Side-chain edits in a minibinder against a Bacillales DUF4183 domain-containing protein

Target sequence, possibly one domain of the full protein: MPIIHRYFYIVTADLDLTNGVTLPATLFWNDNADNITEFTLFSPNGYVNLYINAVMQEGGIYTITPAALTIVPYNATLYRGTPIIIESLGFMTN

Starting binder, 75 residues: FILNFERYKSDEEVTSLGASSARIILKIQGKKGLKAALDTLKANAEHFKREGSKAYRPVLLFVEAYERILREADQ

The predicted pose of the binder on its target:
Amino acid sequence: MPIIHRYFYIVTADLDLTNGVTLPATLFWNDNADNITEFTLFSPNGYVNLYINAVMQEGGIYTITPAALTIVPYNATLYRGTPIIIESLGFMTN
Amino acid sequence: FILNFERYKSDEEVTSLGASSARIILKIQGKKGLKAALDTLKANAEHFKREGSKAYRPVLLFVEAYERILREADQ
Repeated sequence: MPIIHRYFYIVTADLDLTNGVTLPATLFWNDNADNITEFTLFSPNGYVNLYINAVMQEGGIYTITPAALTIVPYNATLYRGTPIIIESLGFMTN
Repeated sequence: FILNFERYKSDEEVTSLGASSARIILKIQGKKGLKAALDTLKANAEHFKREGSKAYRPVLLFVEAYERILREADQ
């Protein structure tokens, strides 16, 4: 049975992605609407999905650590009000 | 904003994710915050529709989920 953790952030001020952006985990809220301090990650026995504006993003445009989500440089702006969602999936094998 | 679209999710899964997102925003920022986020999603949906982007469908599903949660909050 997979373990799923979801983390929710709404962009509070326009984010210029020209030089990339790093979003600390402390900006995010879990499914219980609790502010978190770290993402729970299950690599290598799991994976992460990233959604920006409801659209799942390929893994090559971001990296994630327990402390932060980093999005690579891109010629675009994420406007205030943009939902960003992280879905961290893990599998219990033992 | 879409960099790439790489993985299929069902409309039901997308709608469920959207509804969860709306409920979190409602709890944290109230109806005013949810309305502001909904307005942003609507603008993005129109942008994707004009561009013929495949992102239009999932954004539209989020818009519909946000509208439903906002209507429920007005009850």

The site is a face of the target's strands and the adjoining loops. Binder helix 1 lies along target Arg6, Phe8 and Ile10 and reaches the loop bearing Trp29, Asp31 and Ala33. Helix 2 meets target Asn53, Arg80, Gly81 and Pro83, while helix 3 covers Ala54 and Val55. The binder's N-terminal loop lies by target Tyr51 and Glu87. All structures and changes in binding described here are computed, and none has been checked by measurement. Each variant is compared with the parent sequence, meaning the best design up to that point.

1. A37M comes out far behind in the prediction. Ala37 in binder helix 2 only grazes target Gly81. Methionine reaches target Ile10, but binder Thr40 loses its hydrogen bond to the target's Arg80 backbone. The longer side chain may disturb the close seating of this helix.

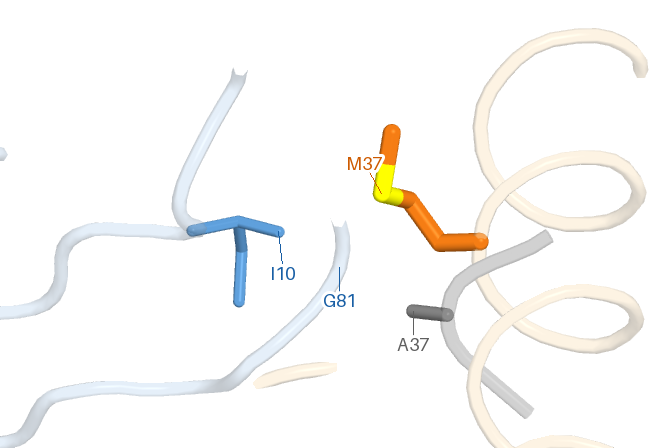
A37M beside target Ile10 and Gly81, with the old side chain gray, the new one orange and target residues blue. Each close-up shows one of several predicted models, with close polar atoms joined by dashes; the text goes by what most predictions agree on, which may be fewer bonds.

2. E6H+K9F is predicted to fall well behind. Binder loop position 6 makes no lasting contact with either side chain. Lys9 lies against target Tyr51 and forms a salt bridge with Glu87, whereas phenylalanine touches only Met56. Losing the charge pair is the likelier cause, though the edits are not tested separately.

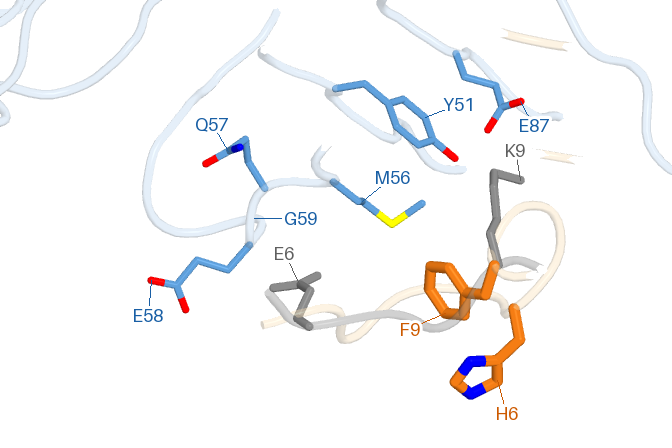
K9F and E6H, with target Tyr51, Met56 and Glu87.

3. L41Y+F62L comes out behind in the prediction. In helix 2, tyrosine keeps Leu41's contact with target Pro83, adds Gly81 and Thr82, and hydrogen-bonds to Asn53. In helix 3, leucine keeps Phe62's contact with target Ala54 but trades Ile85 for Asn53 and Pro83. The binder shifts, losing helix 1 contacts with target Arg6 and Phe8 and the bond to the Arg80 backbone, which may outweigh the gains.

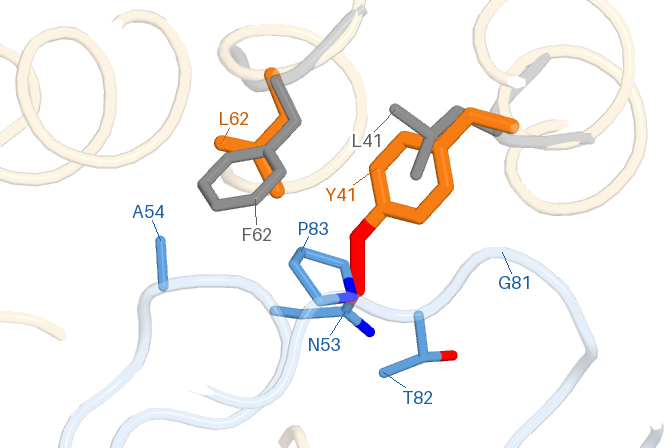
L41Y and F62L near target Asn53, Ala54 and Pro83, with the old binder laid onto the new pose.

4. A36L comes out ahead in the prediction and becomes the parent sequence. Ala36 in helix 2 has no consistent target contact, while leucine rests against target Arg80 and Gly81. Its branched hydrocarbon probably covers surface that a methyl group cannot reach.

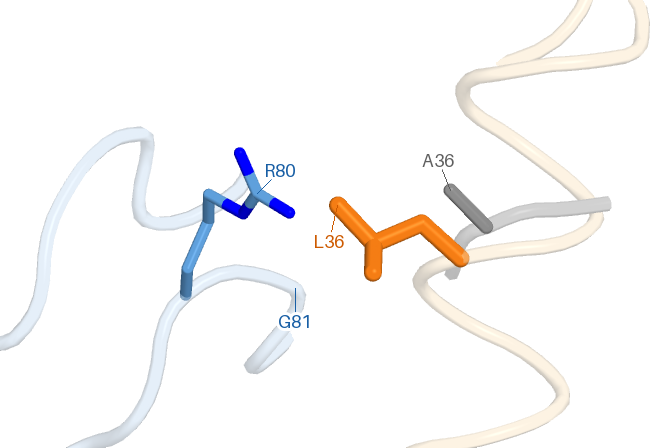
A36L beside target Arg80 and Gly81.

5. With A37S+Y66H, the prediction puts the variant behind. Serine replaces Ala37's light touch on target Ile10 and Gly81 with a hydrogen bond to the Gly81 backbone. In helix 3, histidine loses Tyr66's marginal contact with target Pro83. The new bond may not repay the cost of taking a hydroxyl out of water, but either edit could be responsible.

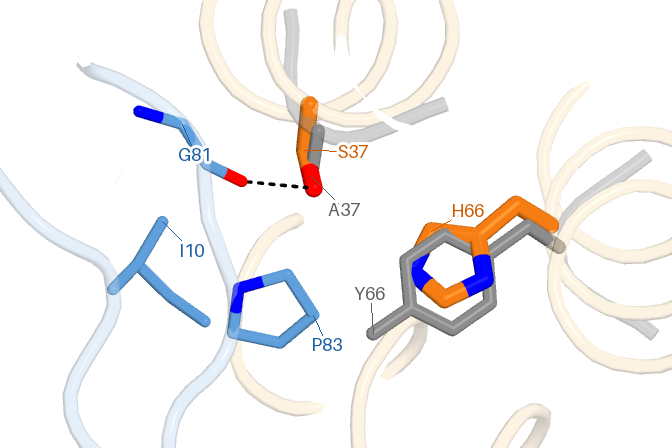
A37S and Y66H, with target Ile10, Gly81 and Pro83.

6. T40N+A55N moves ahead in the prediction, and both edits are carried forward. Like threonine, Asn40 in helix 2 hydrogen-bonds to the target's Arg80 backbone, and its own backbone now bonds to target Asn53. Position 55 in helix 3 touches target Val55 before and after. The binder repositions: its Asn44 bonds to the target's Asn53 backbone, its Val59 meets Ala54, and its Phe1 loses contacts. The added polar pairing may explain the gain, though neither edit is isolated.

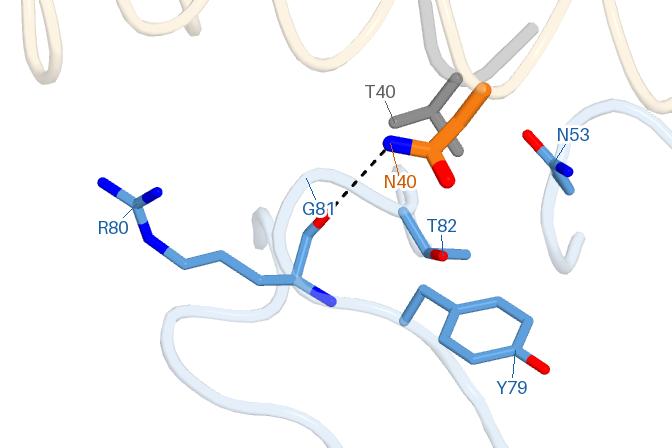
T40N among target Asn53, Tyr79, Arg80 and Gly81.

7. I25S lands far behind in the prediction. Both side chains at this helix 1 position touch target Ile10, but serine offers much less nonpolar surface. Although new hydrogen bonds form elsewhere on helix 1, binder Asn40 loses its bond to target Asn53, and binder Leu41 leaves Pro83. Isoleucine may help hold the two helices in place.

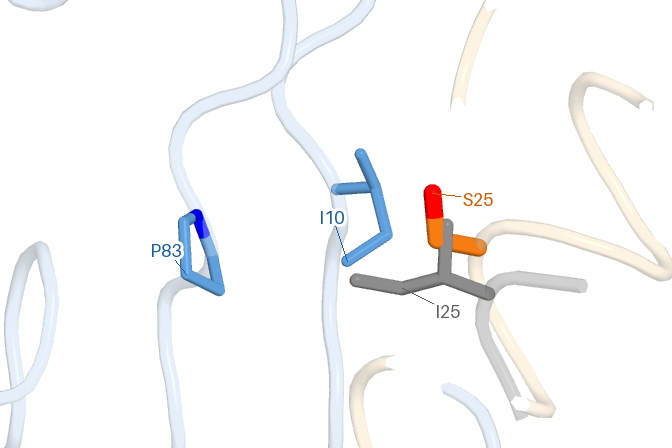
I25S near target Ile10 and Pro83.

8. R7Q+I24R trails by a wide margin in the prediction. Glutamine loses the faint contacts of loop residue Arg7 with target Tyr47 and Met56. In helix 1, arginine retains Ile24's contacts with target Phe8, Asp31 and Ala33, adding a salt bridge and a backbone hydrogen bond to Asp31. Binder Ser20, however, loses its bond to target Arg6. A flexible, charged side chain may suit the Phe8 surface poorly despite the new pairing.

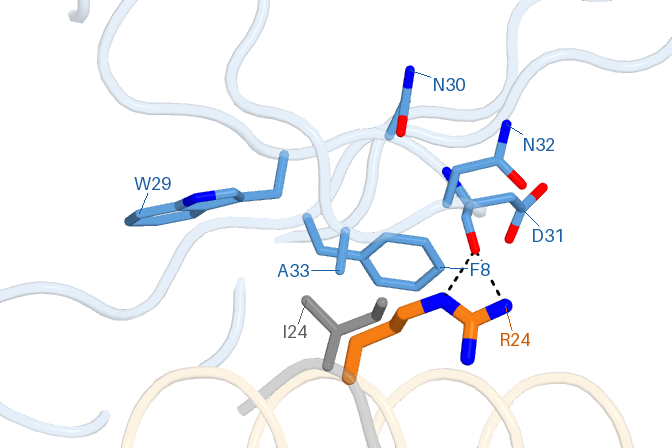
I24R beside target Phe8, Asp31 and Ala33.

9. L36Y also comes out far behind in the prediction. Tyrosine covers target Arg80 and Gly81 as leucine does and adds a hydrogen bond to Arg80, but binder Asn40 loses its backbone bond to target Asn53. The rigid ring may be too large for helix 2 to settle as before.

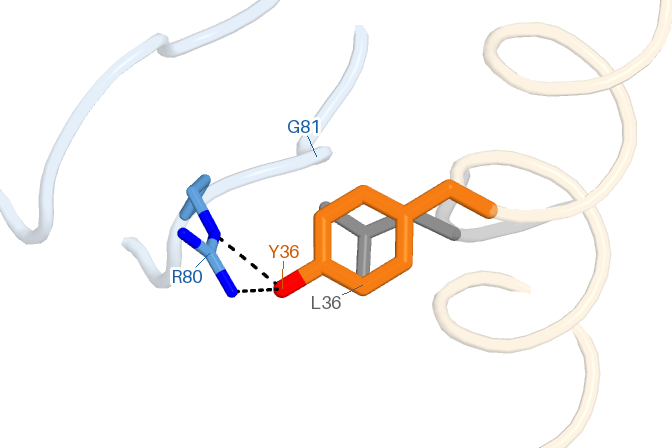
L36Y against target Arg80 and Gly81.

10. S20L+Q29A is predicted to come out ahead and becomes the parent sequence. Leucine gives up Ser20's hydrogen bond to target Arg6 and lies against Phe8 and Asp31. Further along helix 1, alanine only brushes target Ile10, which Gln29 contacted more fully. Binder Ile25 also leaves Ile10, and binder Lys9 comes near the like charge of target Arg6. Nonpolar cover for Phe8 plausibly outweighs these costs, but the gain belongs to the pair.

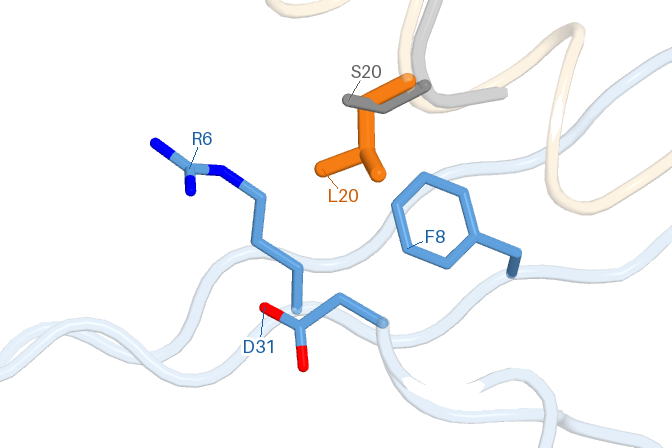
S20L with target Arg6, Phe8 and Asp31.

11. K9R+N40D falls far behind in the prediction. Arginine keeps Lys9's salt bridge to target Glu87, hydrogen-bonds to Tyr51 and reaches Met56. Aspartate forms a salt bridge with target Arg80 but loses Asn40's bonds to Asn53 and the Arg80 backbone. The binder moves, pulling its Leu36 off target Arg80 and Gly81 and its Leu20 off Asp31. The added charge pair apparently does not compensate.

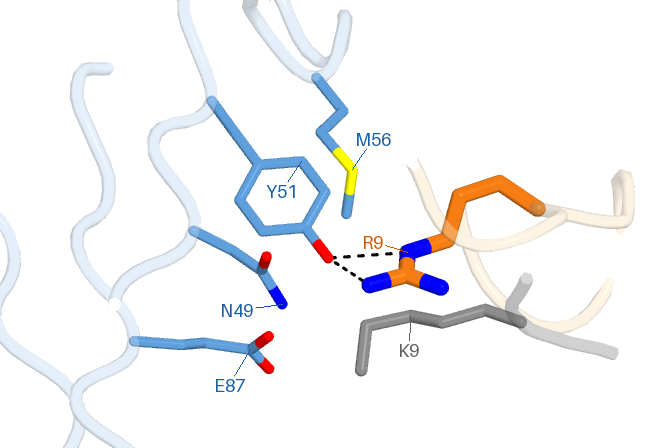
K9R near target Tyr51, Met56 and Glu87.

12. For I24N+L36W, the predicted result is far behind. No reliable bound arrangement emerges, so the new contacts are unknown. Asparagine removes Ile24's hydrophobic cover of target Phe8 and Ala33, and tryptophan adds bulk where Leu36 meets target Arg80 and Gly81. Either could be disruptive.

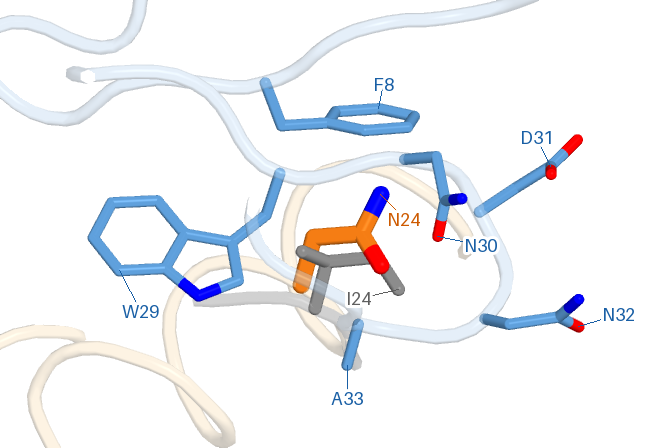
I24N near target Phe8, Asp31 and Ala33, with the variant laid onto the earlier design's pose.

13. R7N comes out about level in the prediction, and the parent sequence is retained. Arg7 touches target Tyr47, while asparagine makes no lasting contact. This loop contact seems to contribute little, which points to I24R as the likelier liability in variant 8.

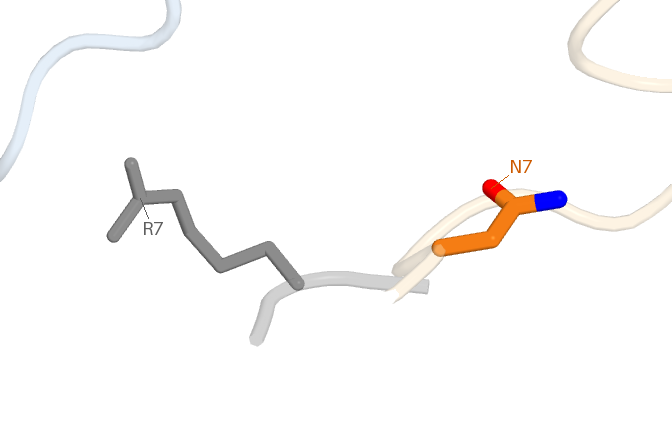
R7N, with the old binder laid onto the new pose and no target residue near enough to draw.

14. The prediction places K9R+S21T far behind. Arginine again pairs with target Glu87, bonds to Tyr51 and reaches Met56. Threonine keeps Ser21's helix 1 contact with target Phe8 and adds Ile85. The binder shifts, and its Leu20 and Leu36 lose the same contacts as in variant 11. This recurrence casts suspicion on the shared K9R, although it is never tried alone.

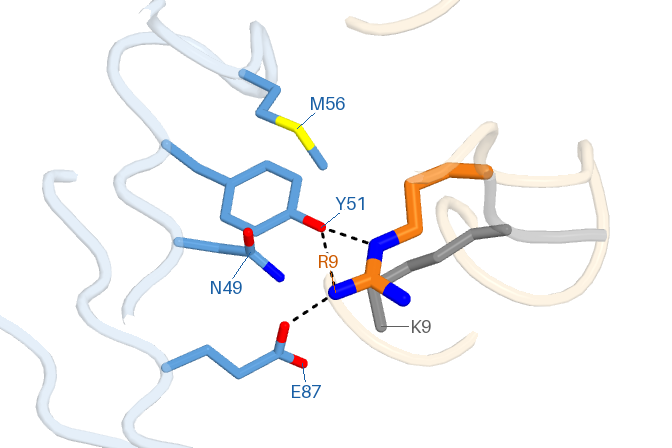
K9R with target Asn49, Tyr51, Met56 and Glu87.

15. S21D+K27D comes out well behind in the prediction. The complex cannot be modelled with confidence. In the parent sequence, these helix 1 positions touch target Phe8 and Ala33, respectively. A carboxylate against the aromatic ring could be costly, as could added negative charge near target Asp31.

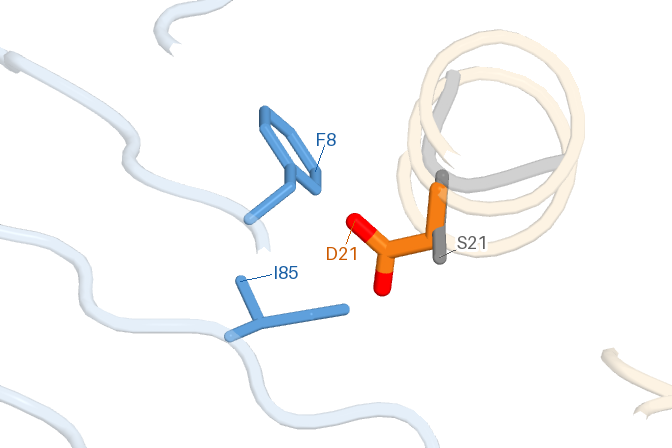
S21D near target Phe8 and Ile85, with the variant laid onto the earlier design's pose.

16. L36A drops far behind in the prediction. Alanine only skims target Arg80 and Gly81, which leucine covers, and binder Leu20 loses touch with target Asp31. Together with variants 4 and 9, this reversal suggests that the position needs a nonpolar side chain of intermediate size.

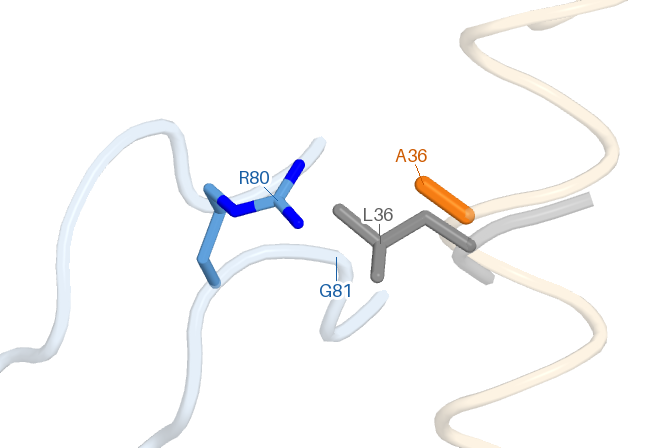
L36A beside target Arg80 and Gly81.

17. S21P ends up far behind in the prediction. Proline keeps serine's contact with target Phe8 and adds Ile85, but the binder changes position. Its Lys9 loses the salt bridge to target Glu87, and its Leu36 leaves Arg80. Lacking a backbone amide hydrogen, proline may distort helix 1.

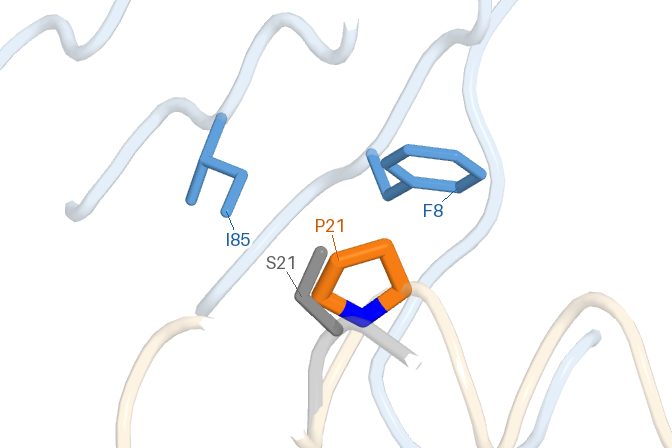
S21P against target Phe8 and Ile85.

The best design is variant 10, which carries S20L+Q29A+A36L+T40N+A55N. It comes out far ahead of the starting binder in the prediction, and its interface is modelled with confidence.

Final binder: FILNFERYKSDEEVTSLGALSARIILKIAGKKGLKLALDNLKANAEHFKREGSKNYRPVLLFVEAYERILREADQ

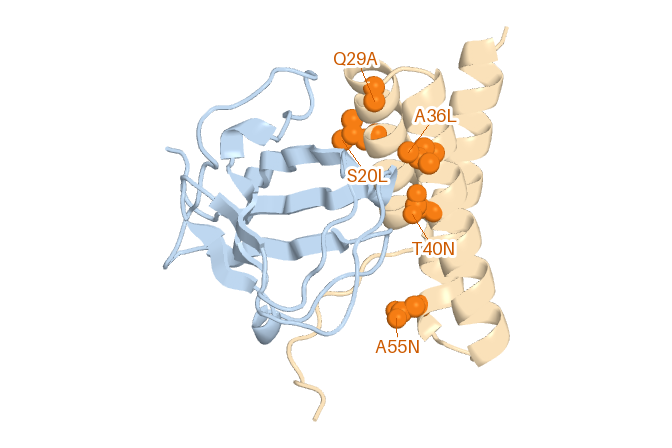
The whole final complex, with the target pale blue, the binder pale orange and side chains that differ from the start as orange spheres.

Against this target, the predictions favor nonpolar cover on helix 1, with Leu20 and Ile24 over target Phe8, a small Ser21 between them, and isoleucine retained at 25. On helix 2, the best-supported choice is Leu36 against target Arg80 and Gly81, beside a small Ala37. Neutral amides at binder positions 40 and 44 suit target Asn53 and the Arg80 backbone. Binder Leu41 and Phe62 cover target Pro83, Ala54 and Ile85, and Lys9 pairs with target Glu87, though these preferences rest on paired edits. Binder position 7 appears tolerant.

The predictions disfavor alanine or tyrosine at binder position 36, methionine at 37, serine at 25 and proline at 21. Less certainly, they disfavor replacing Lys9 or putting charge at 21, 24 or 40. An extra hydrogen bond or salt bridge is not expected to help when it comes at the cost of the contacts that already seat the helices.